The target was an NAD(P)-binding protein.

Target sequence: MNLLKCDSWAVILNNSDKESKAYKILDELKRNMYKVVAIDEEKKPIEGIDVYECLKDVPHNIDVVAIIDKQSKMDVILEEVELLDIQNMWFEKGSFSEMMIKKTKDLKLNIEYNLSLYDELTR

Starting minibinder sequence: SEGISEEDWERLQEILRELGRERDEDRQREPFDRLRKILRKYKRKKVFPEEVLELLFEMAQYLRNPRDREQLLDFIERVREEAFFGGFGRFFR

This is the structural model for those sequences.
Amino acid sequence: MNLLKCDSWAVILNNSDKESKAYKILDELKRNMYKVVAIDEEKKPIEGIDVYECLKDVPHNIDVVAIIDKQSKMDVILEEVELLDIQNMWFEKGSFSEMMIKKTKDLKLNIEYNLSLYDELTR
Amino acid sequence: SEGISEEDWERLQEILRELGRERDEDRQREPFDRLRKILRKYKRKKVFPEEVLELLFEMAQYLRNPRDREQLLDFIERVREEAFFGGFGRFFR
Repeated sequence: MNLLKCDSWAVILNNSDKESKAYKILDELKRNMYKVVAIDEEKKPIEGIDVYECLKDVPHNIDVVAIIDKQSKMDVILEEVELLDIQNMWFEKGSFSEMMIKKTKDLKLNIEYNLSLYDELTR
Repeated sequence: SEGISEEDWERLQEILRELGRERDEDRQREPFDRLRKILRKYKRKKVFPEEVLELLFEMAQYLRNPRDREQLLDFIERVREEAFFGGFGRFFR
């Protein structure tokens, strides 16, 4: 399974600061010619990137949801992933627990959690 | 330093024709998605033939979505910058 072949990405930012790896990955996805949007509950604007409050608000299909930093509302994110029939998730190093990986596998999601998304995009 | 494959060159030319015919931003989505996929294959390529870059620039002029247009123009600019500085780097080393 090679999620890097997928075109449309959404990066969950919630509670990420602008100096975080999440913002760097947004920029790298854009620079590598992926279709990318940001998800942020506060809708803080980002130059050159469309920002939506939640996955449901994105006006196009999403292939991969990327989790870069640990999310306190991960259950809400997974409910939207299931509702929207999104099949793929990428968990960056440090963003997940063993319980979260088990839960995503129980939902039959195609997940990547062994490779660093940042490293793959900048390789 | 090799160019793009002949197959991908033909695909790029077809995408240009599709974008030129489509005035609807939503209908431009699929051909632009195909463009992104092609360009990702060459993401590490530092030198593109000028005819390829000129064709990409023409595509950008047809794009109705401003985010897509900006993304493509930024790609073209980075490729041109890499070719310019890469040449100077070899010269000065």

All structures and binding outcomes described here were predicted by computation, and none was measured.

The first mutant, R36K/R78K, had much weaker predicted binding than the starting design, which remained the template. In binder helix 2, Arg36 had formed a salt bridge with target Asp7 and lain against Met33, Tyr34 and Lys35. In helix 4, Arg78 had hydrogen-bonded to the backbone of target Arg31. The mutant could not be placed reliably on the target. Lysine keeps the charge, so arginine's reach or flat guanidinium group probably mattered at one or both sites.

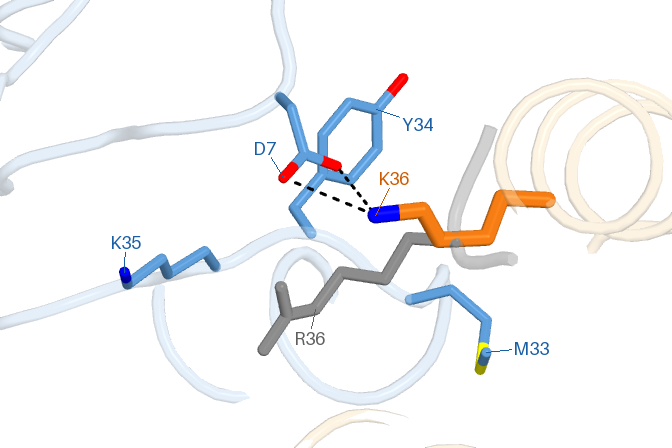
R36K, with the old side chain in gray, the new one in orange, and target Asp7, Met33, Tyr34 and Lys35 in blue. Here and below, any dashes link polar atoms that lie close in one sampled model; the text follows the consensus of the predictions, so the two can differ.

R29E/L55I was predicted to improve binding and became the template. Arg29 in binder helix 2 had sat near the positive charge of target Lys35, whereas glutamate formed a salt bridge with it. Binder Gln71 also gained packing against target Lys30. Position 55 in helix 3 made no lasting target contact with either side chain, so the charge reversal was the likelier cause, although it was not tested alone.

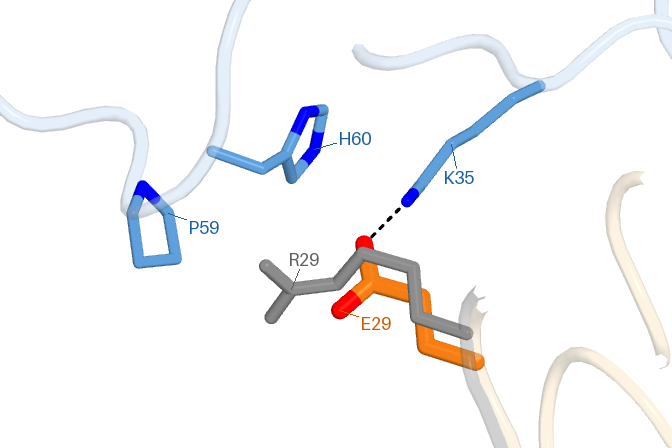
R29E with target Lys35, Pro59 and His60.

R36Q was expected to hurt binding badly and was dropped. Glutamine still touched target Met33 but lost Tyr34 and Lys35, and the salt bridge from binder Glu70 to target Lys30 disappeared. Arginine's broad packing apparently outweighed any repulsion from target Lys35.

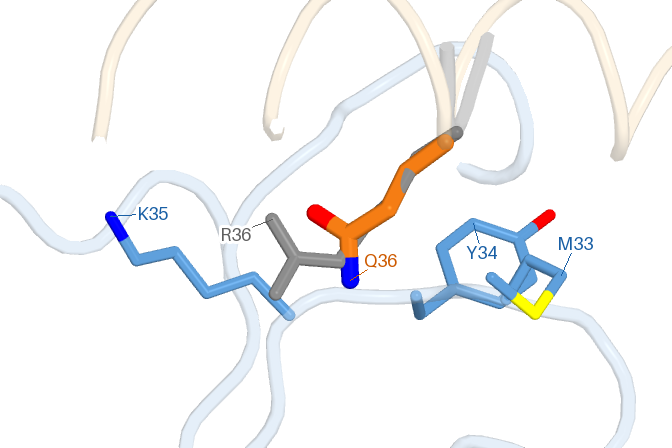
R36Q with target Met33, Tyr34 and Lys35.

R44M/D74H left predicted binding about the same, and the template was kept. Arg44, in a binder loop, had rested against target Arg123 and hydrogen-bonded to its backbone, while methionine did neither. Binder position 74 had no stable target contact before or after. The bridge from Glu70 to target Lys30 was also lost, suggesting that neither it nor the loop contact was essential.

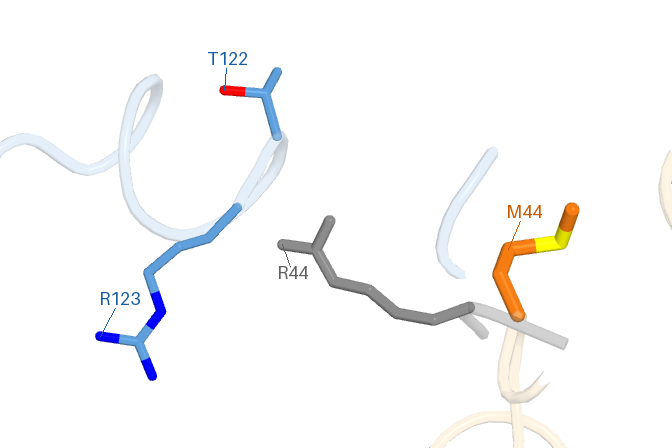
R44M with target Thr122 and Arg123.

With R36K/R67E, predicted binding was far weaker, and the pair was discarded. No dependable binding mode emerged. Arg67 in binder helix 4 had packed against target Gly48 and paired with Asp50, which a glutamate would be expected to repel. The mutant also disturbed the arginine covering target Met33 to Lys35, so the two effects could not be separated.

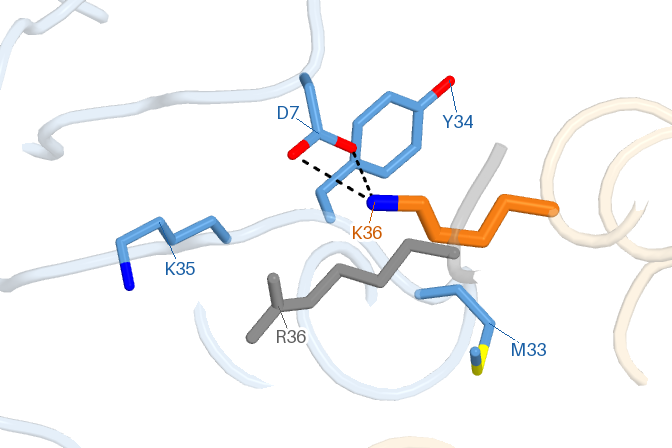
R36K with target Asp7, Met33, Tyr34 and Lys35.

R44K made no appreciable difference to predicted binding and was not adopted. Lysine only grazed target Arg123 and lacked the backbone hydrogen bond, again suggesting that this loop contact contributed little.

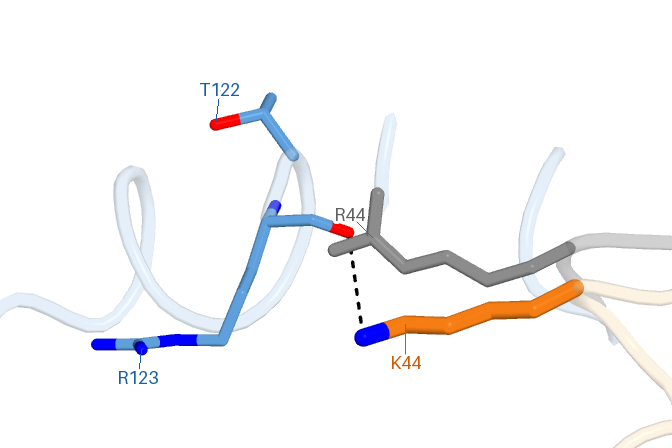
R44K with target Thr122 and Arg123.

R67D was predicted to impair binding, so the template stood. Aspartate still lay against target Gly48, but the salt bridge with target Asp50 gave way to two neighbouring negative charges, whose repulsion plausibly explained the loss. Binder Glu70 also parted from target Lys30.

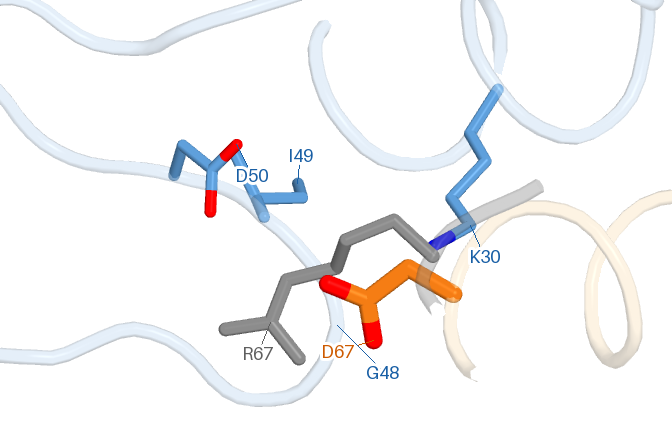
R67D with target Lys30, Gly48, Ile49 and Asp50.

D8E/F75I gave much weaker predicted binding and was rejected. Position 8 in binder helix 1 had no persistent target contact in either form, and Ile75 in helix 4 packed against target Met33 as Phe75 had. The contacts therefore did not explain the result. An aromatic ring may cover methionine better than a smaller, branched side chain, but neither mutation was isolated.

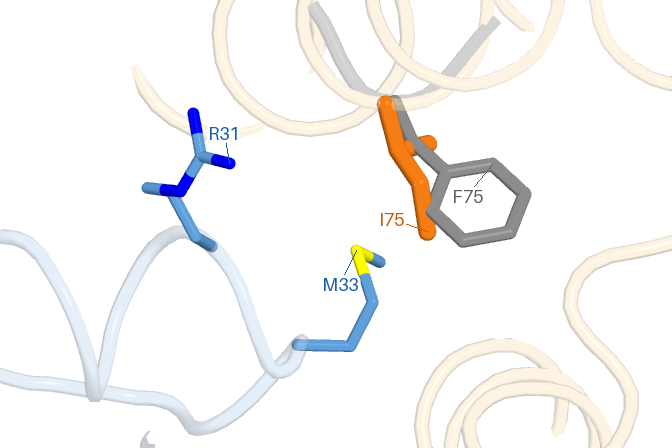
F75I with target Arg31 and Met33.

Predicted binding was stronger with E6R, which was carried into the template. Neither glutamate nor arginine at this site in binder helix 1 engaged the target consistently, so no direct contact accounted for the gain. An effect on the binder's overall charge or its own fold was possible.

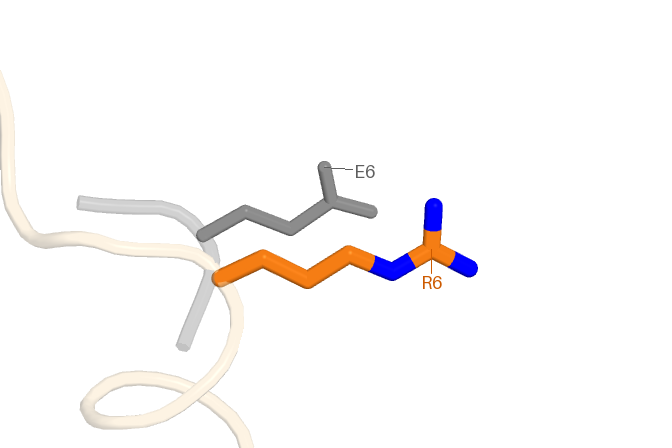
E6R, with no target residue near enough to be drawn.

L39F/R78A was predicted to impair binding severely and was set aside. Binder Leu39 had packed against target Met33, and Arg78 had lain along target Arg31 while bonding to its backbone. The mutant yielded no trustworthy complex. Crowding by the larger phenylalanine, loss of the arginine's contacts, or both could have been responsible.

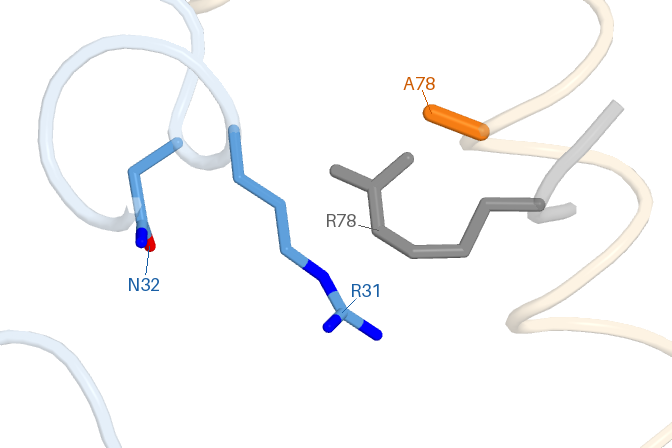
R78A, laid onto the earlier design's pose, with target Arg31 and Asn32.

For R40H, predicted binding was much weaker, and arginine was retained. Arg40 in binder helix 2 had packed against target Asp7, Met33 and Tyr34, with a salt bridge to Asp7 and a hydrogen bond to the Met33 backbone. Histidine kept those packing partners, added target Lys5 and hydrogen-bonded to Asp7, but lost the salt bridge and the backbone bond. Extra packing by a shorter, mostly neutral side chain seemed a poor substitute for them.

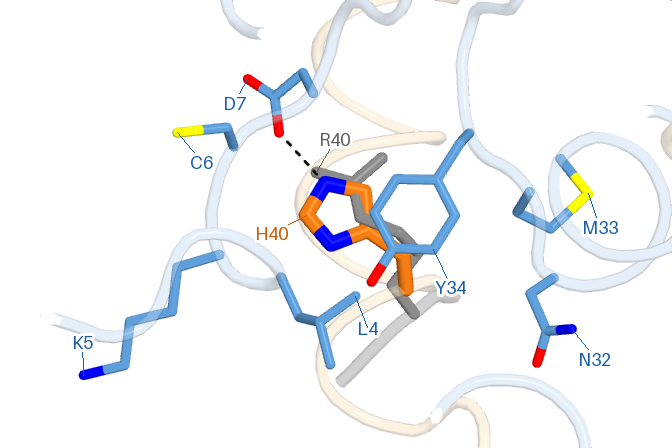
R40H with target Leu4, Lys5, Cys6, Asp7, Asn32, Met33 and Tyr34.

K37D/E82S was expected to hurt binding greatly and was not kept. Binder Lys37 had only brushed target Asp7, as binder Glu82 had target Arg31, and neither replacement held a contact. Gln71 also stopped packing against target Lys30. Such small changes hardly explained so large a loss, although both original residues faced opposite charges and may have supplied longer-range attraction.

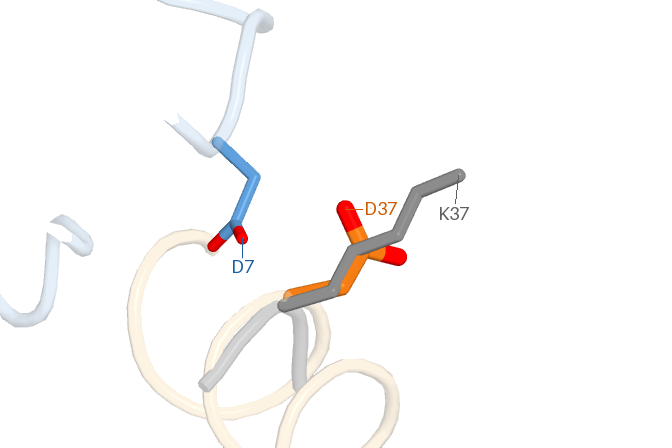
K37D with target Asp7.

D33V was roughly neutral for predicted binding, leaving the template as it was. Asp33 in binder helix 2 had made only glancing contact with target Lys35. Valine packed against target Asp7, and binder Arg36 regained a salt bridge to Asp7 that the template lacked. However, Glu29 lost its bridge to target Lys35 and Gln71 its packing against target Lys30, so gains and losses may have cancelled.

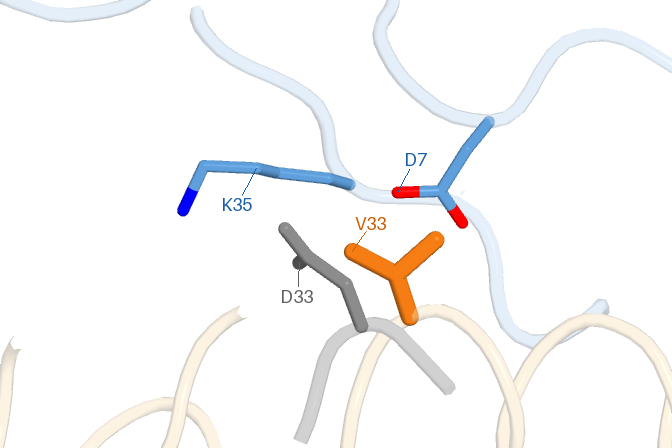
D33V with target Asp7 and Lys35.

F32D made predicted binding far weaker and was discarded. Phe32 in binder helix 2 had scarcely reached target Met33, yet the mutant had no well-defined position on the target. The ring may have supported the binder's own packing, or a charge may have been poorly tolerated beside the hydrophobic contacts around Met33.

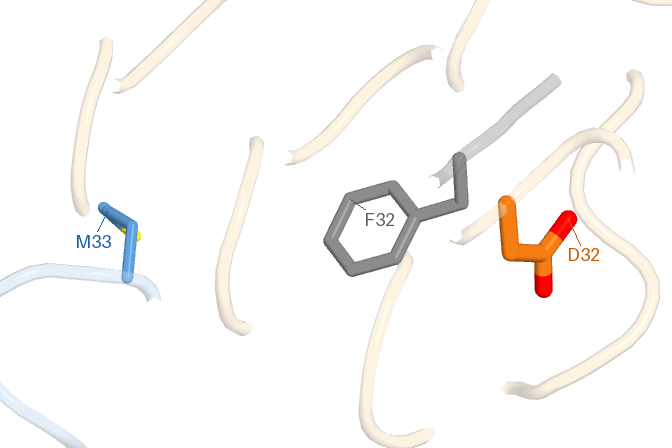
F32D with target Met33.

R40A was predicted to impair binding sharply and was dropped. No convincing complex was obtained. A methyl group can supply neither the salt bridge to target Asp7 nor the hydrogen bond to the Met33 backbone, so this result, like R40H, pointed to binder Arg40 as an anchor.

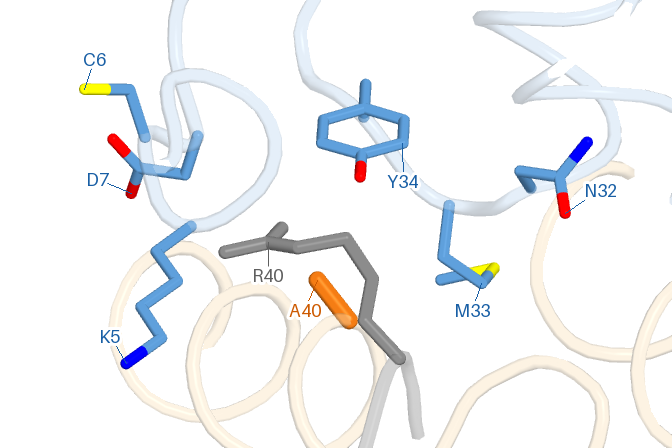
R40A with target Lys5, Cys6, Asp7, Asn32, Met33 and Tyr34.

Predicted binding was much weaker for R36P/E70D, and the template was unchanged. Binder Arg36 had packed against target Met33 and Lys35, and Glu70 had paired with target Lys30, but the mutant's placement was too uncertain to assign contacts. Proline removes the long side chain and tends to break helices, making it the likelier cause, though the shorter acid at position 70 could have contributed.

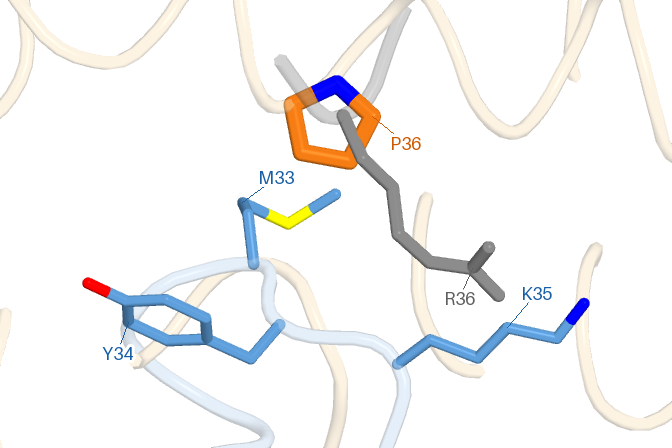
R36P, laid onto the earlier design's pose, with target Met33, Tyr34 and Lys35.

F57Y/R67L was expected to help binding and became the template. Leucine gave up arginine's salt bridge with target Asp50 but packed against Ile49 as well as Gly48, and binder Glu29 gained packing against target Lys35. Position 57 in helix 3 had no sustained target contact either way. Hydrophobic contact with this target loop may have replaced the salt bridge without the repulsion inferred for Asp67, although a contribution from Tyr57 could not be excluded.

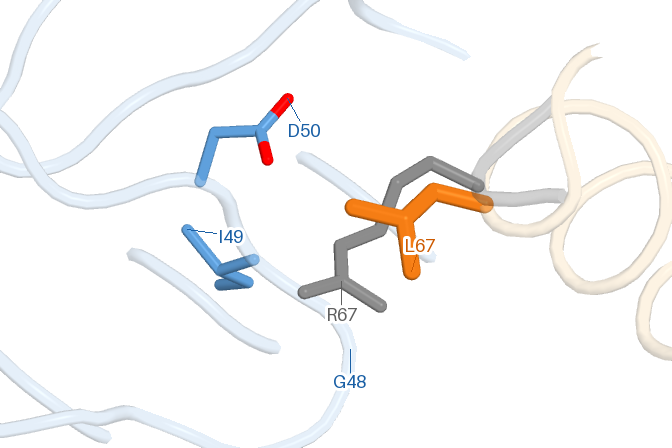
R67L with target Gly48, Ile49 and Asp50.

The best design overall carried E6R/R29E/L55I/F57Y/R67L. Its predicted binding was far stronger than that of the starting design, and its interface was modelled with confidence.

Final sequence: SEGISREDWERLQEILRELGRERDEDRQEEPFDRLRKILRKYKRKKVFPEEVLEILYEMAQYLRNPLDREQLLDFIERVREEAFFGGFGRFFR

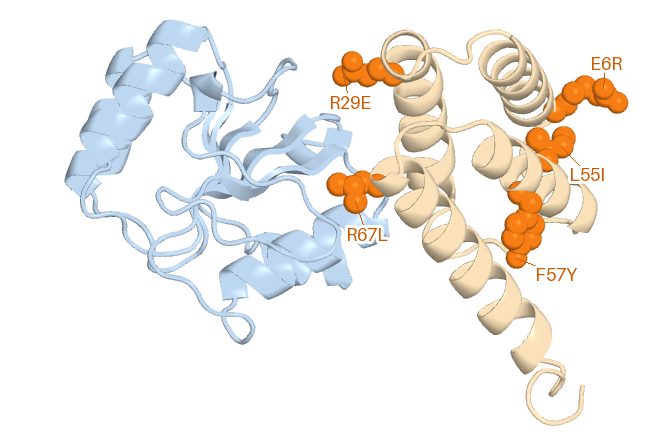
The whole final complex, with the target in pale blue, the binder in pale orange, and side chains that differ from the start as orange spheres.

Overall, the predictions favored a binder whose helices 2 and 4 surrounded target Met33 with Arg36, Leu39, Arg40, Gln71 and Phe75. Single mutants gave the clearest support for arginine at position 36, lying across target Met33 to Lys35, and at position 40, reaching both target Asp7 and the Met33 backbone. They also favored phenylalanine over an acid at position 32. Hydrophobic Leu39, aromatic Phe75, and Arg78 with its bond to the target Arg31 backbone appeared worth keeping, as did Lys37 and Glu82, but that evidence came only from double mutants. Gln71, which hydrogen-bonded to the backbones of target Lys30 and Tyr34, was never varied.

Around this centre, the predictions favored designs with an acid at binder position 29 facing target Lys35, a leucine at 67 against target Gly48 and Ile49, and, for unclear reasons, an arginine at 6. Positions 33 and 44 tolerated the replacements tried. The changes they argued against were shortening the central arginines, placing an acid opposite target Asp50, and introducing proline into helix 2.